The target is NfuA from Eubacteriales, a protein of iron–sulfur cluster biogenesis; the sequence used here may be a single domain of it.

Target sequence: MNVEQRIEAILEEKVRPMLRSHGGEVRLDGYADGVVSVELLGACSGCPSADLSTRGMIEDILRAEVPEVTSVELTQAVDPELLAFARKLLGHETD

The binder is a nanobody, numbered sequentially along its chain rather than by an antibody scheme.

Starting sequence: EVQLVESGGGVVQPGGSLRLSCVASRIISDDNMFAWYRQTPGNQRDWLATIFGADGTAYADSVKGRFTVSRDNAKNTVYLQMNSLRPEDTALYYCRDYDTGYWGQGTLVTVSS

Here is the predicted structure of the unmutated complex.
């Protein structure tokens, strides 16, 4: 009924079965102003390229099925600012 | 160099069927994610279906029950079977390789009486 409940339902119906078949999991951390925050868990969590691919897939699915959603961001089990800081230190790798 | 090539589009009557193919220029495996999208002029690309591995599939509600995504890793190919086609399914259909971020050039599907 509310947006967060609908997001959770879509994750359970469409996303989790795919992730679980490969040992992965996703947790909904929150929703605000069109932005969905999720944590990626399991076998391939913490691998930057796999995490980015999974984030993109989740974003595409949620935007298609929940009109209020505009973007998805990752919230790791560790501080997201620490992850962003690490990417900044390694930013020359992606230029 | 072309990384993904979609094919199988064409003109079909309402209620008809088409099978789209997406051939990757690299070896693919069950660890790879692929998706199908479509786009009409002036609009964003709409997600339709995702395949992750042999069994992991998800569909947009607008196509669930009518479209089926599948893959043949030996042929480096992902398929979209489209049944019970409607005029609103008319669009340019794209395949995306989530691991590389590449898109194909699209294949046009026209559903018209």
């Amino acid at each position: 009924m509310n947006v967060e409940q609908r997001i959770e339902a879509i994750l359970e119906e469409k996303v989790r079965p795919m992730l679980r078949s490969h040992g992965g999991e996703v947790r909904l951390d929150g929703y605000a102003d069109g932005v969905v925050s999720v944590e990626l868990l399991g076998a391939c969590s913490g691998c930057p390229s796999a995490d980015l691919s999974t984030r993109g897939m989740i974003e595409d699915i949620l935007r298609a099925e929940v009109p209020e959603v505009t973007s998805v961001e990752l919230t790791q089990a560790v501080d997201p600012e620490l992850l962003a800081f690490a990417r900044k230190l390694l930013g020359h790798e992606t230029d | 160099e072309v990384q993904l090539v979609e094919s199988g589009g064409g003109v079909v009557q309402p209620g008809g069927s088409l099978r789209l193919s997406c051939v990757a220029s690299r070896i693919i495996s069950d660890d790879n994610m692929f998706a199908w999208y479509r786009q009409t002029p002036g609009n964003q690309r709409d997600w339709l279906a995702t395949i992750f591995g042999a069994d992991g599939t998800a569909y947009a509600d607008s196509v669930k029950g009518r479209f089926t995504v599948s893959r043949d890793n030996a042929k480096n190919t992902v398929y979209l079977q489209m049944n019970s086609l409607r005029p609103e399914d008319t669009a340019l259909y794209y395949c995306r390789d989530y691991d590389t971020g590449y898109w194909g050039q699209g294949t046009l599907v026209t559903v018209s009486s």

The site lies on helical stretches of the target, from Glu13 to His22 and from Ser53 to Glu65, where greasy methionines sit among charged and polar residues. Nothing here is measured: structures and outcomes alike come from computational prediction. Each variant is compared with the parent sequence, the best design up to that point.

## Variant 1

Q: Does T57F+Y59G+Y98N reduce affinity for the target?

A: No, predicted affinity stays about level, so the parent sequence stands. In CDR2, Gly59 keeps the backbone hydrogen bond to the target's Lys14, and Phe57 only grazes its Met18. In CDR3, Asn98 gives up Tyr98's hydrogen bonds to the target's Ser53 and Asp60 and its packing around Met57. The contacts do not explain why this costs so little.

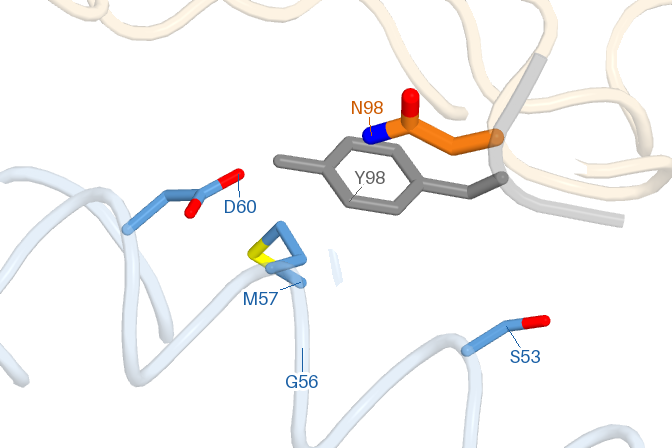
Y98N beside the target's Ser53, Gly56, Met57 and Asp60, with the old side chain gray, the new one orange and target residues blue. Throughout, dashed lines are the polar contacts of just the one model drawn; the text follows the consensus of the predictions, so the two can differ.

## Variant 2

Q: How does G53A+Y59W+Y98R compare with the parent sequence?

A: It falls far short in the prediction, with no reliable docking. Arginine may fit poorly where Tyr98 lay against the target's Met57, but either CDR2 mutation could also be responsible.

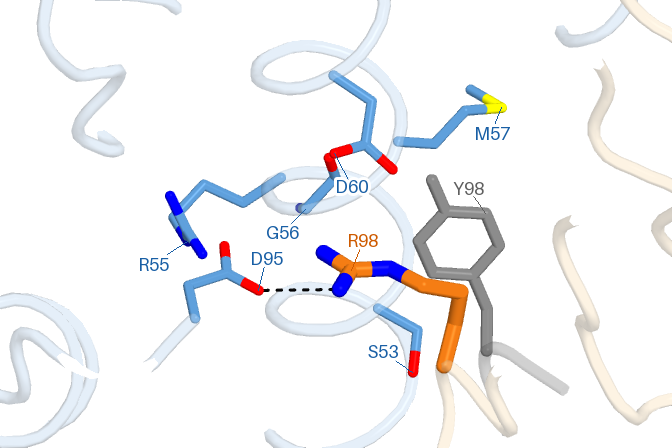
Y98R with the target's Ser53, Arg55, Met57 and Asp60.

## Variant 3

Q: Is F52S worse at binding than the parent sequence?

A: Yes, it is predicted to be worse. Phe52 in CDR2 rests on the target's Met18, Leu19 and His22, whereas little serine hardly reaches Met18 and His22. Extra packing by the binder's Trp47 and Thr50 apparently cannot compensate.

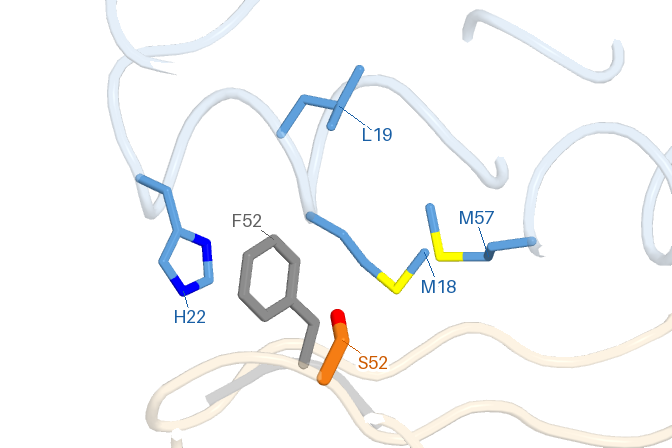
F52S near the target's Met18, Leu19 and His22.

## Variant 4

Q: What is the verdict on F52N+A54S+G56V?

A: Beneficial, as modelled, and this becomes the parent sequence. Asn52 trades ring packing for hydrogen bonds to the target's Ser21 and Met18 backbone. Val56 covers the target's Pro17 and Met18, which glycine could not, while Ser54 brushes its Ser21 and His22. Polar anchoring beside greasy packing plausibly suits this helix, though no mutation can be credited alone.

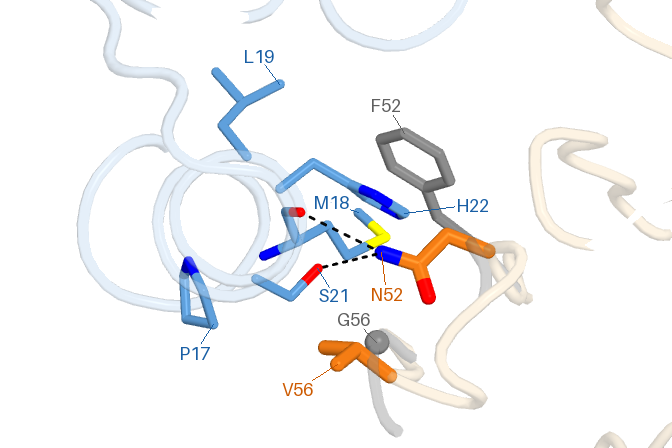
F52N and G56V by the target's Pro17, Met18, Ser21 and His22.

## Variant 5

Q: Would dropping D99T mean missing a better binder?

A: No, it is expected to bind about the same, and is left behind. Aspartate and threonine at this CDR3 position both just skim the target's Ser53.

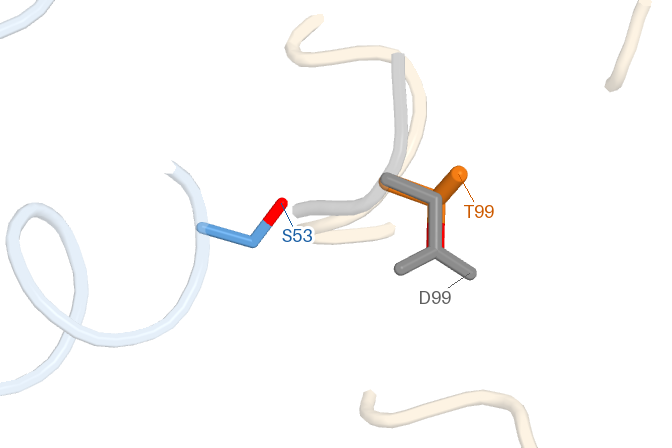
D99T beside the target's Ser53.

## Variant 6

Q: What happens to affinity with T50S+N52R+S54E?

A: Computed affinity holds roughly steady, and the parent sequence stays. Arg52 keeps the bond to the target's Met18 backbone and swaps the Ser21 bond for packing on His22. Ser50 retains the target's Met18 but loses Met57, and Glu54 finds no lasting partner. Gains and losses may cancel.

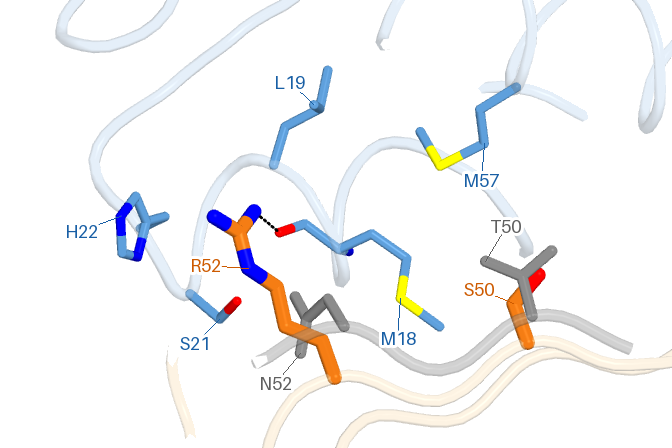
N52R and T50S with the target's Met18, Ser21, His22 and Met57.

## Variant 7

Q: Does T50D+Y59K+R96Q reduce affinity?

A: Yes, sharply in the prediction, and no credible complex emerges. Asp50 would put a charge against the target's Met18 and Met57, while Gln96 in CDR3 cannot make Arg96's salt bridge to its Asp60. Both are plausible costs, inseparable from Y59K.

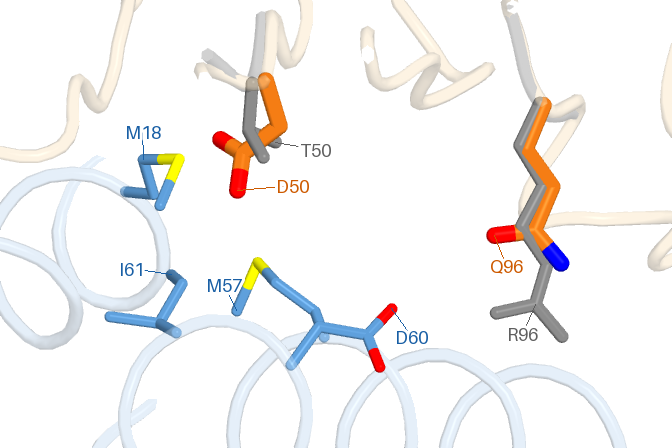
T50D and R96Q laid onto the earlier pose, near the target's Met18, Met57 and Asp60.

## Variant 8

Q: How does V56T+Y59F+Y98R measure up to the parent sequence?

A: It is predicted to fall far short, again without a trustworthy pose. Thr56 would bring a hydroxyl to the target's greasy Pro17 and Met18. Arg98 recurs from variant 2, which raises suspicion without proving blame.

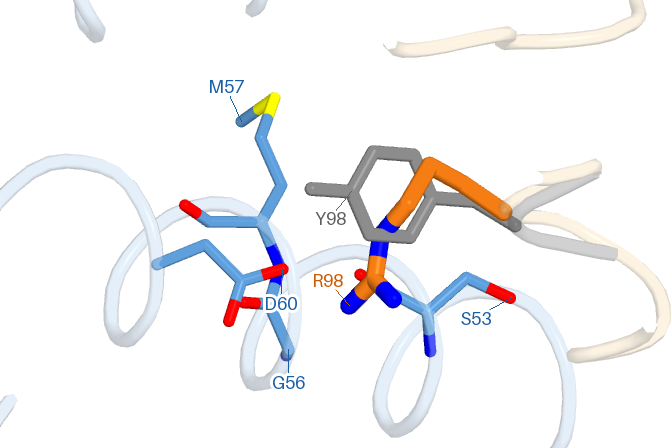
Y98R laid onto the earlier pose, with the target's Ser53, Met57 and Asp60.

## Variant 9

Q: Is Y59T a worse binder than the parent sequence?

A: No, it is predicted to be better, and becomes the new parent. The hydrogen bond to the target's Lys14 uses the binder's backbone and survives. Elsewhere, the binder's Trp47 loses the target's Glu65, and its Lys64 nears the like-charged Lys14. These contacts do not account for the gain.

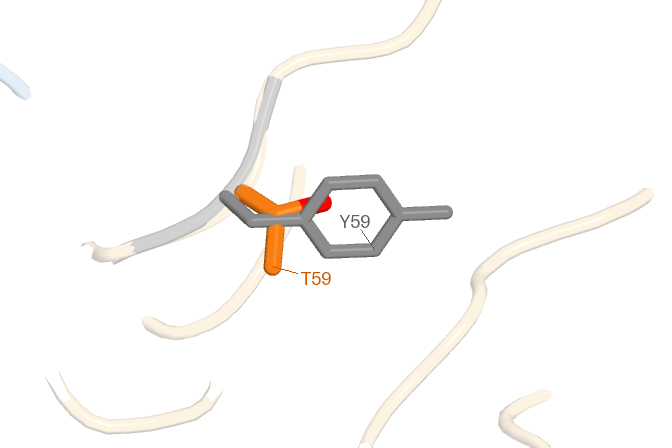
Y59T, with the old binder laid onto the new pose and no target residue close enough to draw.

## Variant 10

Q: And the verdict on S54A+A58Y+D99Q?

A: Strongly detrimental, as computed. Ala54 engages the target's His22, Gln99 reaches its Ser49, and Tyr58 adds its Ile61 to the packing on Lys14 and Met18. Yet the binder's Gln44, Val56 and Thr59 lose the target's Arg63, Pro17 and Lys14, respectively. Perhaps the bulky ring displaces its neighbors.

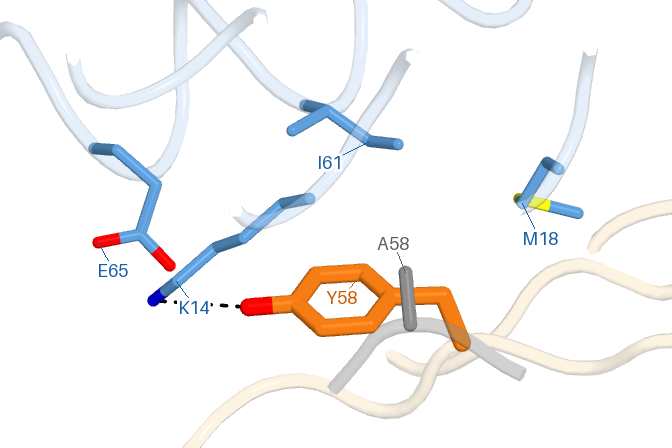
A58Y among the target's Lys14, Met18, Ile61 and Glu65.

## Variant 11

Q: If we discard S54G+D55G+T59Y, do we miss a better binder?

A: No, predicted binding declines. Neither glycine holds onto the target, and Tyr59 keeps the backbone bond to its Lys14. Undoing Y59T probably contributes, and adjacent glycines may loosen CDR2.

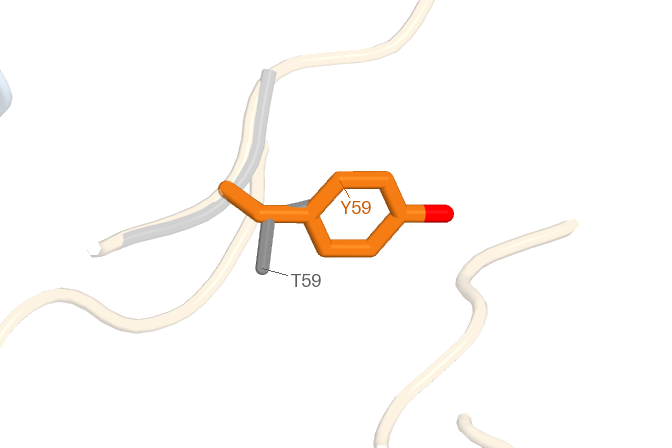
T59Y, with no target residue near enough to draw.

## Variant 12

Q: What does M33S+N52Y+V56S do to affinity?

A: Modelled affinity falls steeply. Ser33 in CDR1 loses methionine's packing on the target's Ser53 and Met57. Tyr52 rests on the target's Met18 and His22 but forfeits asparagine's hydrogen bonds. Ser56 bonds to the target's Ser21 while leaving Pro17. Lost greasy cover is a likely cost.

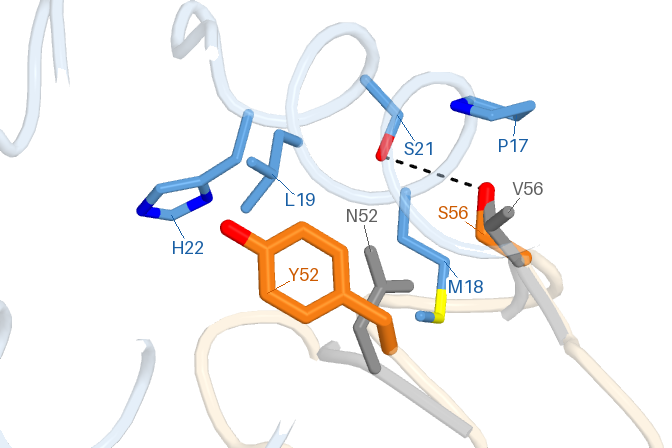
N52Y and V56S by the target's Pro17, Met18, Ser21 and His22.

## Variant 13

Q: Does T50M+V56W+T59K lower affinity?

A: Yes, greatly, according to the prediction. Met50 shifts from the target's Met18 to Met57 and Ile61, Trp56 spreads onto its Lys14, and Lys59 keeps the backbone bond. Meanwhile the binder's Lys64 loses its salt bridge to the target's Glu13, and Met33 leaves the target's Ser53. Larger side chains may disturb the fit.

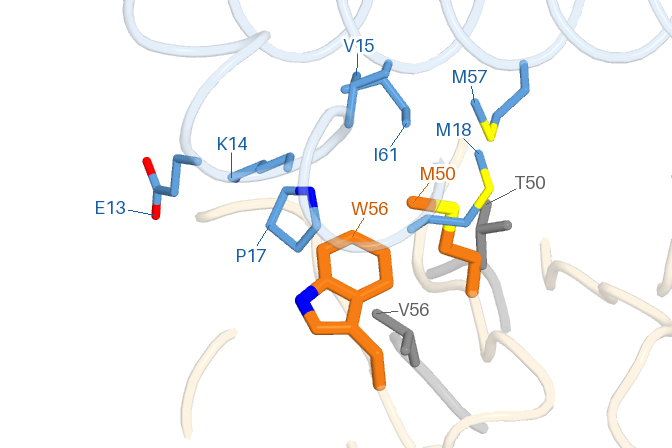
V56W and T50M with the target's Lys14, Pro17, Met18, Met57 and Ile61.

## Variant 14

Q: How does D30I+D55S+D99S compare with the parent sequence?

A: It outperforms it in the prediction and takes its place. Positions 30 in CDR1 and 55 in CDR2 have no stable target contact before or after, and 99 still skims the target's Ser53. Shedding negative charge might ease approach to a site bearing acidic residues, but that is conjecture, and D99T alone was neutral.

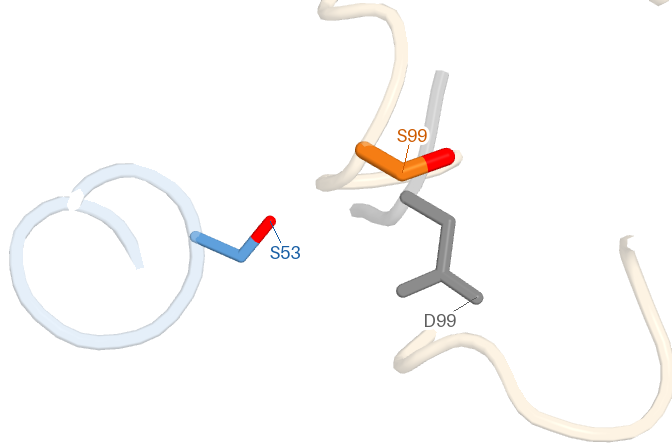
D99S beside the target's Ser53.

## Variant 15

Q: Is M33F worse than the parent sequence?

A: Yes, it is predicted to be much worse. Phe33 keeps the target's Met57 but exchanges Ser53 for Met18, and the binder's Tyr98 loses its backbone hydrogen bond to that serine. Flexible methionine seems to fit where a rigid ring does not.

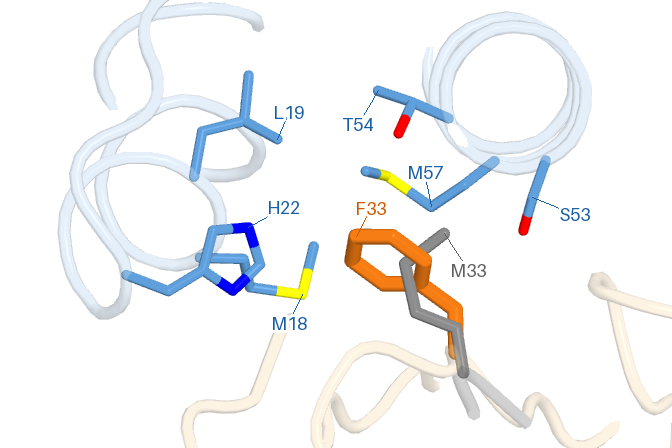
M33F among the target's Met18, Ser53 and Met57.

## Variant 16

Q: What is the verdict on S54G+V56I+T59Y?

A: Very detrimental, as modelled. Gly54 loses the hydrogen bond that Ser54 now makes to the target's His22, while Ile56 extends valine's packing to the target's Ser21. Tyr59 keeps its backbone bond but reverses an earlier gain. S54G and T59Y also appeared together in the losing variant 11, so isoleucine may be blameless.

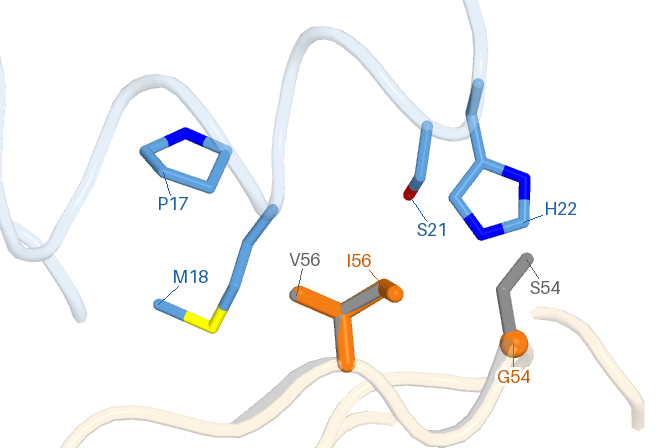
V56I and S54G near the target's Pro17, Met18, Ser21 and His22.

## Variant 17

Q: Would leaving out S99V cost us a better binder?

A: No, expected binding is about the same, so Ser99 stays. Valine, too, only grazes the target's Ser53, suggesting a tolerant edge position.

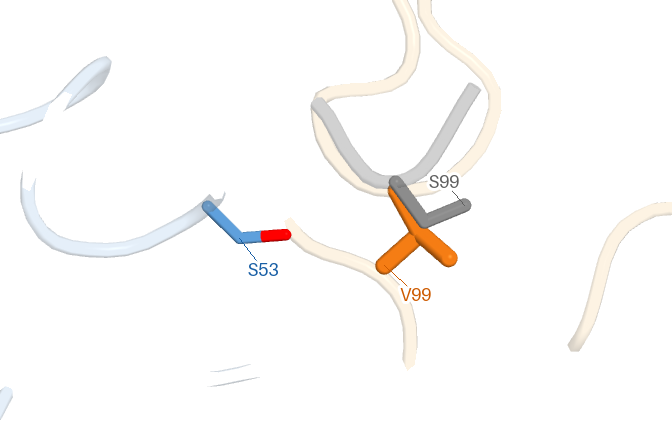
S99V beside the target's Ser53.

## Variant 18

Q: What happens to affinity with N52R+V56R+Y98K?

A: Predicted affinity plunges, and no dependable pose is found. Arg52 was tolerated in variant 6, so suspicion falls on the charges replacing Val56 and Tyr98, which covered the target's Pro17, Met18 and Met57.

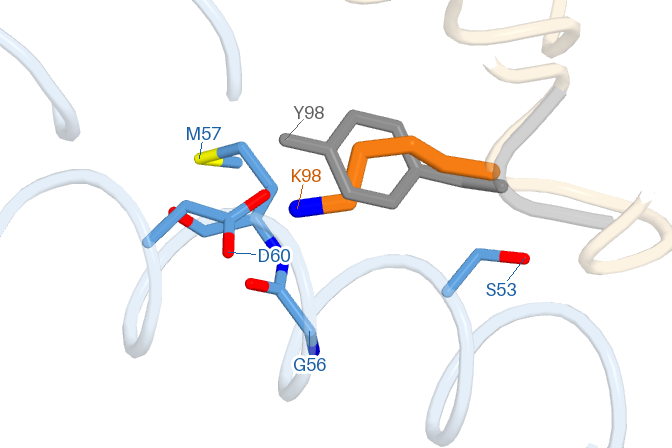
Y98K laid onto the earlier pose, near the target's Ser53, Met57 and Asp60.

## What the target wants

The best design is variant 14, carrying D30I+F52N+A54S+D55S+G56V+Y59T+D99S. It is predicted to bind far better than the start, with a confidently modelled interface.

Final sequence: EVQLVESGGGVVQPGGSLRLSCVASRIISIDNMFAWYRQTPGNQRDWLATINGSSVTATADSVKGRFTVSRDNAKNTVYLQMNSLRPEDTALYYCRDYSTGYWGQGTLVTVSS

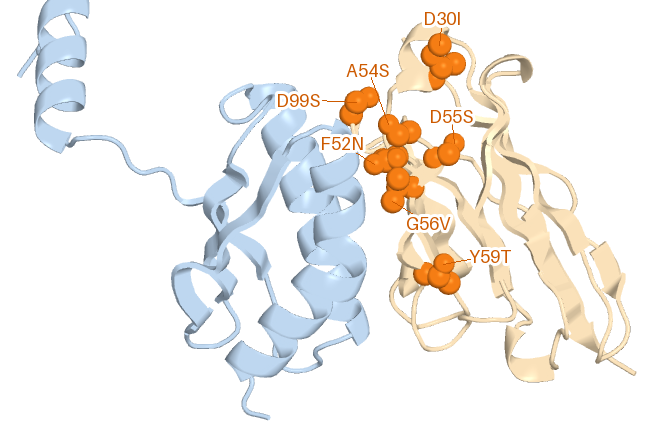
The final complex, with the target pale blue, the binder pale orange and side chains that differ from the start as orange spheres.

On the target's first helical stretch, the predictions favor compact binder residues, Thr50, Val56 and Ala58, around Met18, with Asn52 and Ser54 hydrogen bonding nearby. Binder position 59 binds through its backbone, and threonine does better there than tyrosine.

On the second stretch, they favor flexible Met33 against the target's Ser53 and Met57, with the binder's Tyr37, Arg96 and Tyr98 meeting Asp60, although a variant with Asn98 holds level. The framework also supplies Trp47 for packing, Gln44 for the target's Arg63, and Asp61 and Lys64 for salt bridges to its Lys14 and Glu13; none of these is tested by mutation. Uncharged residues at binder positions 30, 55 and 99 are favored as a group.

The clearest things to avoid are phenylalanine at binder position 33 and serine at 52. On weaker evidence from combined mutations, the predictions also disfavor bulk at 50 and 58, tryptophan at 56, glycine at 54, and charges at 50, 56 or 98.